# An antibody Fv against a Lactobacillus SLAP domain protein

The target was a SLAP domain-containing protein from Lactobacillus delbrueckii, possibly a single domain of it.

Target sequence: MLKKVLQAGYNSFISASNVDGTTRTLKKNAYVYKKSKGKAVRYKNSVLKQNSQQQTYGSAVSIKGKKYYIIGVGKYIAKSDFK

Starting Fv, numbered sequentially along each chain: VH: EVQLQESGPSLVKPSQTLSLTCSVTGDPVSLEDWSWIRKFPGNKLEYMGYIGFRGKTGYHPSLKSRISITRDTSKNQYYLQLNSVTTEDTATYYCASETGDVWGAGTTVTVSS VL: DIVLTQSPATLSVTPGDSVSLSCRASQSVDDELHWYQQKSHESPRLLIKYASELNSGIPSRFSGSGSGTDFTLSINSVETEDFGMYFCQQVYGEIYTFGGGTKLEIK

The predicted pose of the binder on its target:
């Protein structure tokens, strides 16, 4: 089980068998975010290209009322940026 | 529980390459950002660089010409390579999660003839 | 390069005193500043994240404040286990930097 992925934005369970994630496609260029004091802030100016495939882990989580997918430990992409 | 452990030589000669390994247990190395940090004699810390969860690296500008950080997902390890060392590279070297939550115990490397 | 200047370099106190340690950044880092404690022969220990968020497992006598360029770590009623080095770290830039440290020592 990936403890940090679960801690980074997860208050409901994810099956331990889903450690490989879910493949999703971006519908537009997307920023990567980290979490700071409950806010989503940009991670190192990272930008992922439209139409690229990303692995997401678990269900979307809320940060300040906006929905995000977890793509790495403490790393998020807005749900609205995916197809 | 995530744990980090540094390994490598404790003595390196000037002009040689310093190579260190960080062994990671508890998390896949490919899902997190990882850092190398060193502490000089005199209690000064320097952030050397990172390898991100997507494999992108970033390096301190003063080290950029001679540093390399890599990883091996099959061994769950990441690595520091520092070329052309001098006595000024004598330090305790730490691997750490990029968030600073988890640190290795540190390994002291002396650069001396 | 974002330079962090910590003051004082050394702070001598008696257990039970309350103290404040200063960290100043050469440019704004918003609230993207962490505080660490390092005792002799130990690895750094993350105390405060993002200027004011107490890290899990850290005693509540530690607190952080500030934003932009001026940051403070406060220790309310110093205990004997609190003596050691304290470092600030900015996590605003792509490459992080540390302050020069403050040594907290027994008077």
């Amino acid at each position: 089980m990936l403890k940090k992925v679960l801690q980074a934005g997860y208050n409901s369970f994810i099956s331990a068998s889903n450690v490989d994630g879910t493949t999703r496609t971006l519908k537009k260029n997307a920023y990567v975010y980290k979490k700071s004091k409950g806010k989503a802030v940009r991670y190192k100016n990272s930008v992922l290209k439209q139409n690229s495939q990303q692995q997401t882990y678990g269900s979307a989580v809320s940060i300040k009322g906006k929905k995000y997918y977890i793509i790495g430990v403490g790393k998020y992409i807005a749900k609205s940026d995916f197809k | 529980e995530v744990q980090l452990q540094e390994s490598g030589p404790s003595l390196v000669k000037p002009s040689q390459t310093l190579s260190l390994t960080c062994s990671v247990t508890g998390d896949p190395v490919s899902l997190e950002d990882w850092s190398w940090i060193r502490k000089f004699p005199g209690n000064k810390l320097e952030y050397m660089g990172y390898i991100g969860f997507r494999g992108k690296t970033g390096y301190h500008p003063s080290l950029k010409s001679r540093i390399s950080i890599t990883r091996d997902t099959s061994k769950n390890q990441y690595y520091l390579q520092l070329n052309s060392v001098t006595t000024e590279d004598t330090a305790t070297y730490y691997c750490a999660s990029e968030t600073g939550d988890v640190w290795g115990a540190g390994t002291t490397v002396t650069v001396s003839s | 390069d974002i330079v962090l200047t910590q003051s004082p370099a050394t702070l001598s106190v008696t257990p039970g005193d309350s103290v404040s340690l200063s960290c100043r950044a050469s440019q704004s880092v918003d609230d993207e500043l962490h505080w660490y404690q390092q005792k002799s022969h130990e690895s750094p220990r993350l105390l405060i994240k993002y200027a004011s968020e107490l890290n899990s497992g850290i005693p509540s006598r530690f607190s952080g404040s500030g934003s932009g360029t001026d940051f403070t770590l406060s220790i309310n009623s110093v205990e004997t286990e609190d003596f050691g080095m304290y470092f600030c770290q900015q996590v605003y830039g792509e490459i992080y930097t540390f302050g020069g440290g403050t040594k907290l020592e027994i008077k």

Every structure and outcome here reflects a computed prediction of the interface, not a laboratory measurement.

## The light-chain edge and heavy CDR-H2

The first variant combined light E32L and S52P. Glu32 had formed a salt bridge with target Lys34, and Ser52 a hydrogen bond with target Lys37. The change seemed to hurt predicted binding badly. No reliable pose emerged, perhaps because neither new side chain could partner a lysine's charged tip.

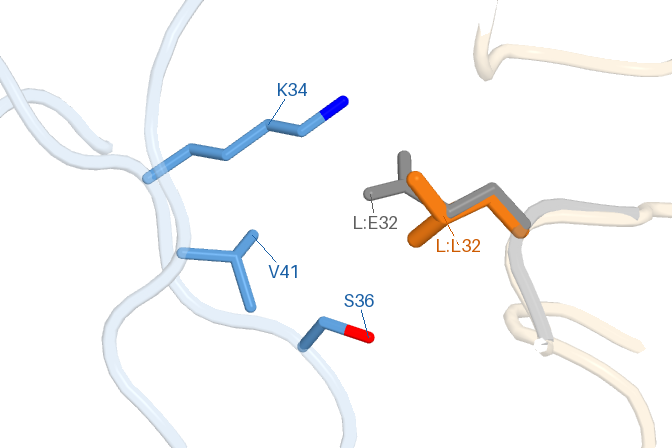
Light E32L overlaid on the earlier pose near target Lys34, Ser36 and Val41, with the old side chain gray, the new one orange and target residues blue. Here and below, any dashes link polar atoms that lie close in one sampled model; the text goes by what most predictions agree on, which may be fewer bonds.

Heavy Y50M replaced a tyrosine that lay against target Lys44. Binding dropped, per the model. The pose became uncertain; a flat ring probably supported the lysine better than flexible methionine could.

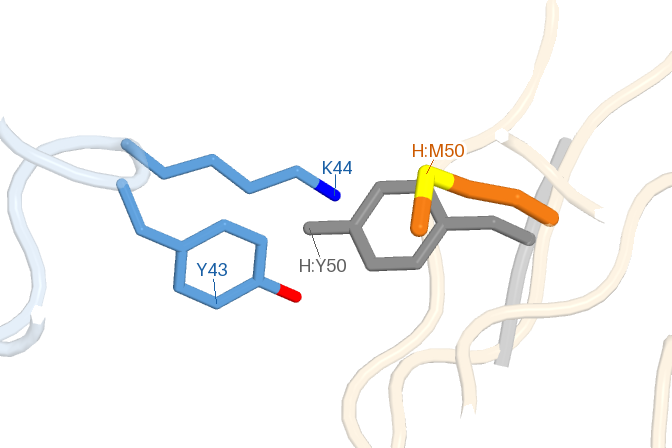
Heavy Y50M with target Tyr43 and Lys44.

Heavy P28K, L31D and F53L came together. Pro28 had grazed target Leu2, while Leu31 met target Leu2 and Tyr57 and bonded backbone to backbone with Val73. Phe53 nestled among target Tyr43, Ile71, Gly72 and Lys75. The trio appeared to damage predicted binding severely. The complex could not be placed reliably, plausibly because charges and a smaller side chain had disrupted nonpolar contacts.

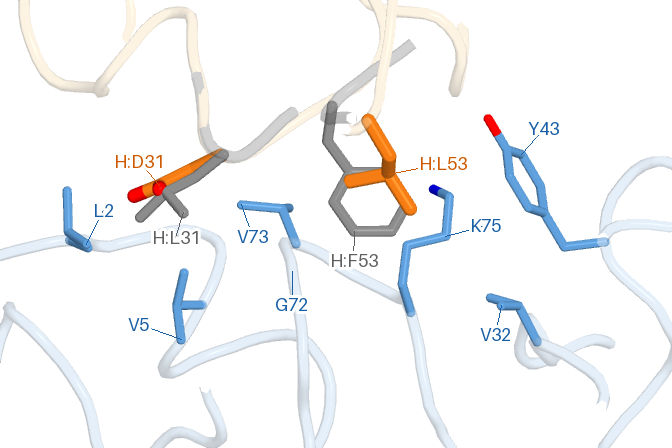
Heavy F53L and L31D overlaid on the earlier pose near target Leu2, Tyr43, Val73 and Lys75.

Heavy F53I altered the same phenylalanine, alongside light Y96S, whose tyrosine had hydrogen-bonded to target Lys44. For this pair, predicted binding was lower. The pose was again uncertain, and losing either ring could have been responsible.

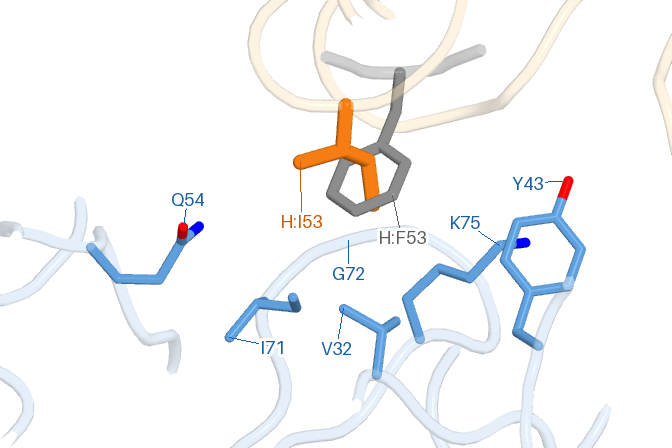
Heavy F53I with target Tyr43, Ile71, Gly72 and Lys75.

Light D31Y and S52D changed two partners of target Lys37, which had a salt bridge with Asp31 and a hydrogen bond with Ser52. The mutant preserved predicted binding, and the starting design remained the running best. Tyr31 lay along the lysine while Asp52 took over the salt bridge, suggesting an even trade.

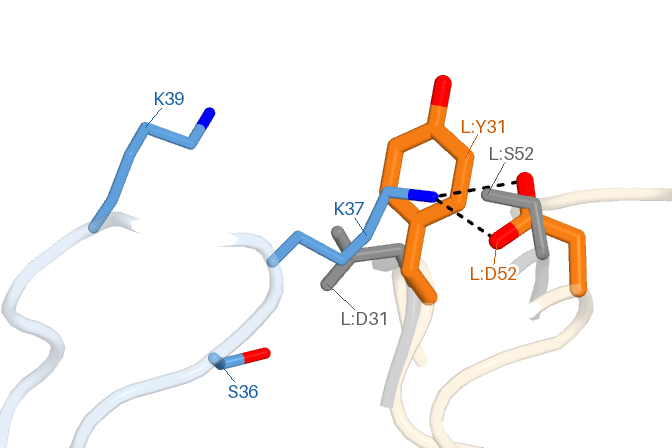
Light D31Y and S52D with target Ser36, Lys37 and Lys39.

## Heavy CDR-H1 and the surrounding loops

Heavy S30R was paired with heavy E32N. Ser30 had no steady contact; Glu32 touched target Val73 and formed a salt bridge with target Lys4. With both introduced, predicted binding improved, making this the running best. The pose shifted, Arg30 hydrogen-bonded to target Tyr57, and Asn32 kept only the Val73 contact. Arginine's reach may have helped, though neither mutation was tested alone.

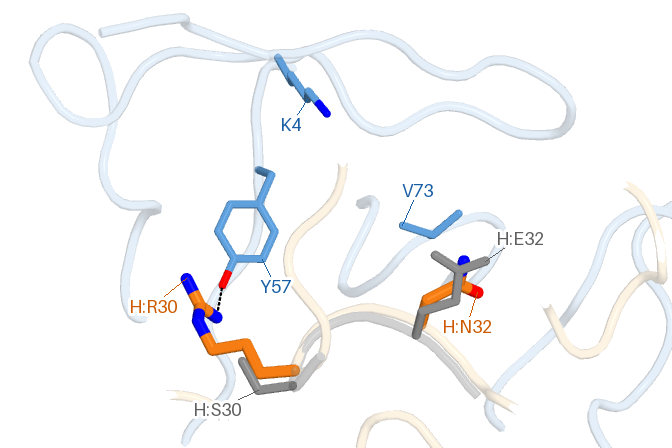
Heavy E32N and S30R with target Lys4, Tyr57 and Val73.

Heavy F53Y joined light D31I and Y96F. Phe53 still occupied its pocket, Asp31 paired with target Lys37, and Tyr96 brushed target Lys44. The change seemed to hurt modelled binding greatly. Tyr53 lost touch with target Gly72, Ile31 and Phe96 made only nonpolar contacts with their lysines, and light Tyr50 lost its backbone hydrogen bond to target Lys37. The added hydroxyl may have suited the pocket poorly, but the blame could not be assigned.

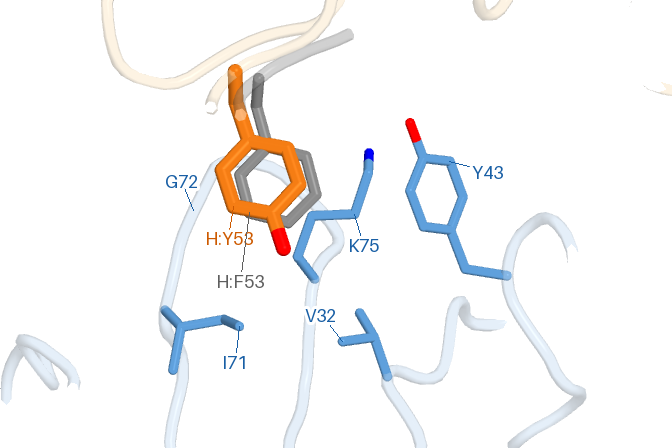
Heavy F53Y with target Tyr43, Ile71, Gly72 and Lys75.

Heavy N32F and light A51T replaced an asparagine resting on target Val73 and an alanine at the fringe of target Lys37. Binding fell, according to the model. Both contacts persisted, leaving the decline unexplained.

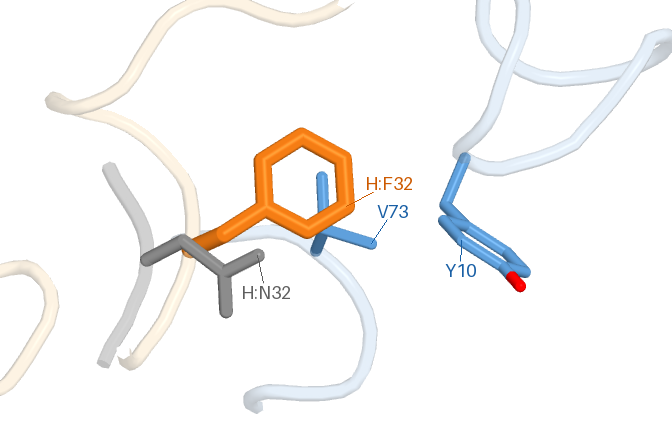
Heavy N32F with target Tyr10 and Val73.

Heavy D101P accompanied light D31Y and E94D. Asp101 had no steady contact, Asp31 held its salt bridge to target Lys37, and Glu94 skimmed target Lys44. The combination appeared to help predicted binding and became the running best. Pro101 remained out of contact, Tyr31 lay against Lys37, and Asp94 made a backbone hydrogen bond with Lys44. Light Glu32 and Val91 gained bonds to target Ser36 and Lys34, respectively, although light Tyr50 lost its bond to Lys37. The loops may have seated better overall.

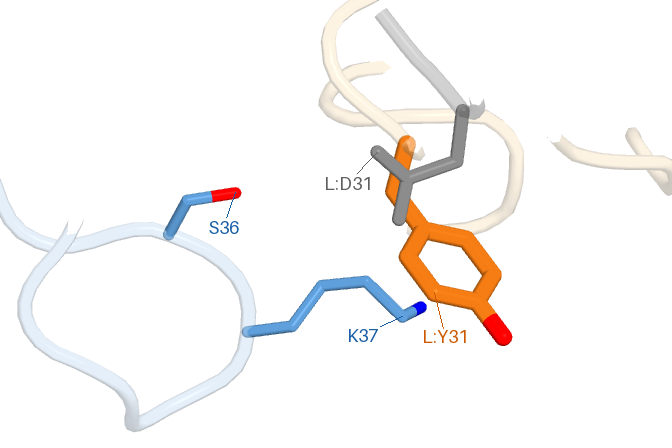
Light D31Y with target Ser36 and Lys37.

Heavy G52E added a side chain where glycine had scarcely reached target Tyr43. For this variant, computed binding was lower. Glu52 pressed against Tyr43, and heavy Arg54 gained a hydrogen bond to target Ser46. The added contacts did not explain the loss, though placing a charge against the ring may have been costly.

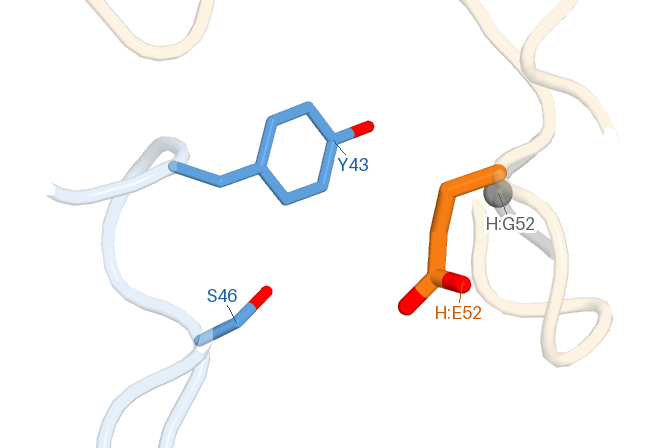
Heavy G52E with target Tyr43 and Ser46.

## The CDR3 loops and the rim of the interface

Heavy N32L came with heavy T99F. Both original residues touched target Val73, and Thr99 also hydrogen-bonded to its backbone and to target Lys75. The mutant showed diminished predicted binding. Leu32 retained its contact, but Phe99 made no steady one. Heavy Glu98 switched from target Lys44 to Lys75, which lost its salt bridge with heavy Asp33. The bulky ring probably unsettled this polar network.

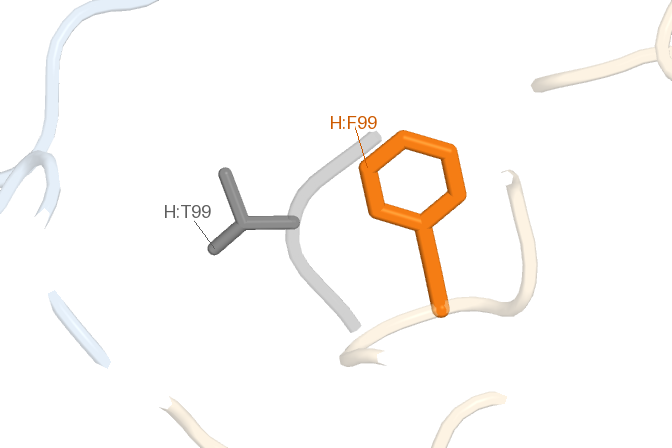
Heavy T99F, with the old binder overlaid on the new pose and no target residue close enough to draw.

Heavy G100R replaced a glycine in marginal contact with target Tyr10. Once it was introduced, predicted binding improved, giving a new running best. Arg100 itself only grazed Tyr10, but heavy Leu31 reached target Gly72 and light Tyr50 regained its backbone bond to target Lys37. The benefit may have been indirect, perhaps through a less flexible loop.

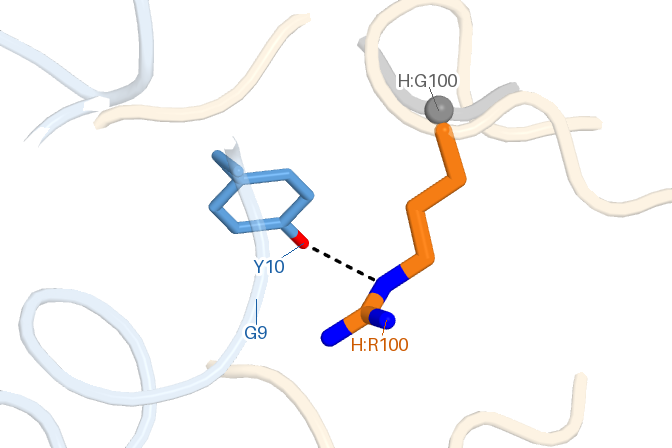
Heavy G100R with target Gly9 and Tyr10.

Heavy P28Y and light G93M altered residues that just brushed target Leu2 and Lys44, respectively. The change seemed to hurt predicted binding sharply. Tyr28 reached target Leu6 and Val19 and Met93 stayed peripheral, but both contacts gained with G100R vanished. Proline and glycine may have been needed to shape their loops.

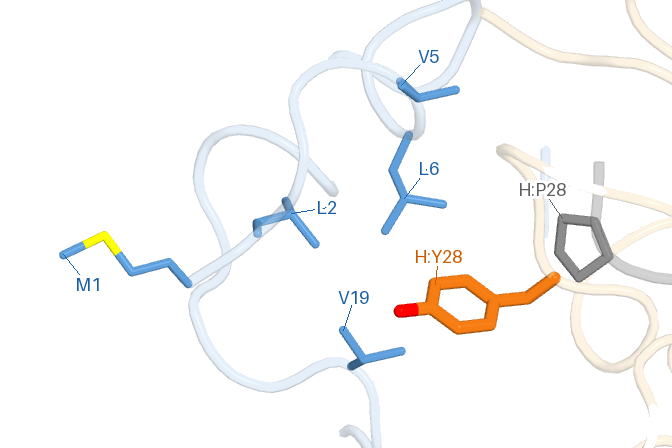
Heavy P28Y with target Leu2, Leu6 and Val19.

Light E32K reversed the charge of the glutamate that bound target Lys34 and Ser36. Binding dropped steeply, per the model. Lys32 found no steady partner, and light Ser52 and Val91 lost their hydrogen bonds to the target. Losing the salt bridge, compounded by repulsion from Lys34, was the likely cause.

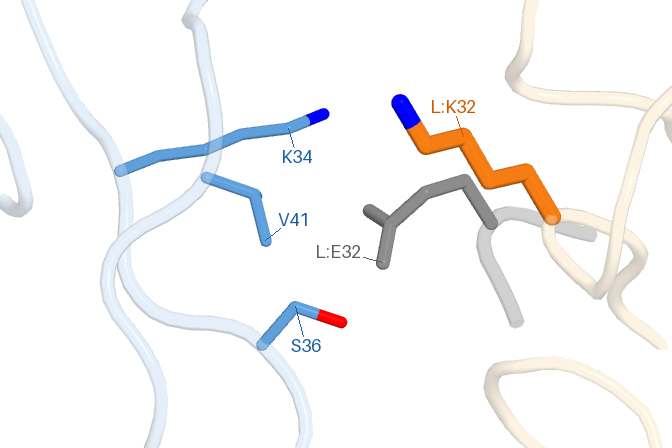
Light E32K with target Lys34, Ser36 and Val41.

Light D94I was combined with light Y96Q. Asp94 had hydrogen-bonded to target Lys44 and Asn45, and Tyr96 leaned on Lys44. The pair appeared to harm predicted binding. Ile94 kept the backbone bond to Lys44 but lost Asn45, while Gln96 made only faint contact. Both the acid's hydrogen bonds and the ring's support may have been missed.

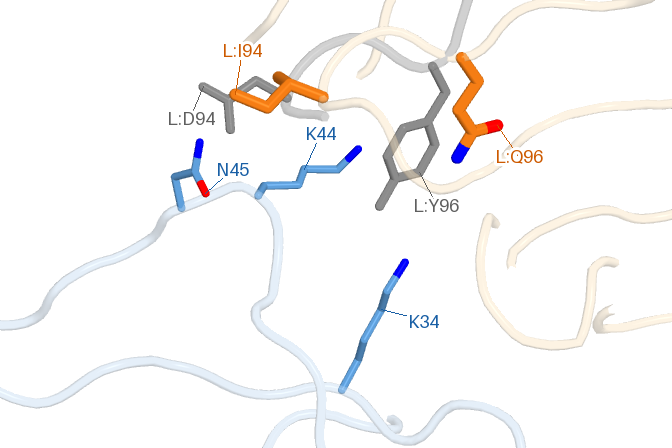
Light D94I and Y96Q with target Lys34, Lys44 and Asn45.

Heavy S97D changed a serine with no steady target contact. For this variant, predicted binding held steady, and the running best was retained. Asp97 also stayed clear of the target, suggesting that an extra acid offered little without a partner.

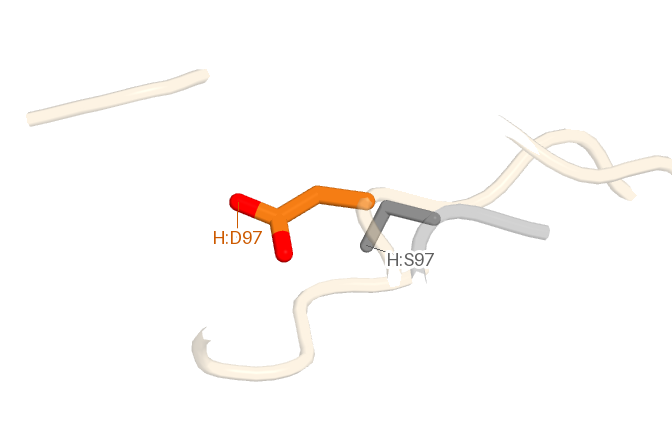
Heavy S97D, with no target residue close enough to draw.

Heavy D27S and R30Y were joined by light E32I. Asp27 had no steady contact by then, Arg30 bonded to target Tyr57, and Glu32 held target Lys34 and Ser36. The mutant's predicted binding was greatly diminished. Neither Ser27 nor Tyr30 engaged the target, and Ile32 touched only target Val41, apparently poor compensation for the lost polar bonds.

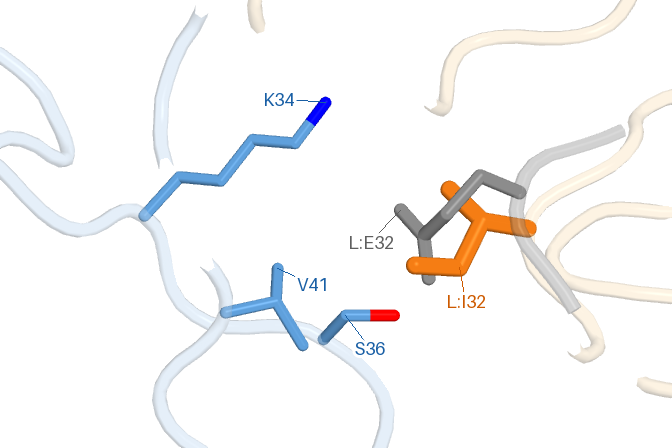
Light E32I with target Lys34, Ser36 and Val41.

## The assembled interface

The best design overall carried heavy S30R, E32N, G100R and D101P with light D31Y and E94D. Its predicted binding was far better than the start's, and its interface was modelled with confidence.

Final sequence: VH: EVQLQESGPSLVKPSQTLSLTCSVTGDPVRLNDWSWIRKFPGNKLEYMGYIGFRGKTGYHPSLKSRISITRDTSKNQYYLQLNSVTTEDTATYYCASETRPVWGAGTTVTVSS VL: DIVLTQSPATLSVTPGDSVSLSCRASQSVDYELHWYQQKSHESPRLLIKYASELNSGIPSRFSGSGSGTDFTLSINSVETEDFGMYFCQQVYGDIYTFGGGTKLEIK

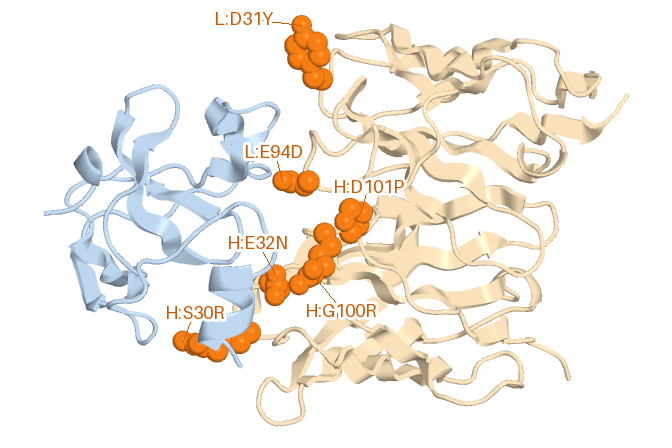
The final complex, with the target pale blue, the binder pale orange and side chains differing from the start as orange spheres.

The predictions favored a nonpolar core bordered by acids and rings that met the target's lysines. Heavy Phe53 filled the pocket of target Val32, Tyr43, Ile71, Gly72 and Lys75, with heavy Leu31 nearby against target Tyr57 and Gly72. Every variant replacing either fared worse, though always alongside other mutations.

The clearest charge preference was for light Glu32 opposite target Lys34. Heavy Asp33 and Glu98 paired with target Lys75 and Lys44, and light Asp94 bonded to target Asn45. Tyrosines at heavy 50 and light 96 suited target Lys44, while those at light 31 and 50 flanked target Lys37. Arginine was favored at heavy 100 and, in combination, at heavy 30.

The predictions discouraged positive or nonpolar side chains at light 32 and glutamate at heavy 52. Less certainly, they argued against bulky hydrophobic residues at heavy 32 and 99 and against replacing heavy Pro28 or light Gly93. Added contacts alone did not ensure better predicted binding.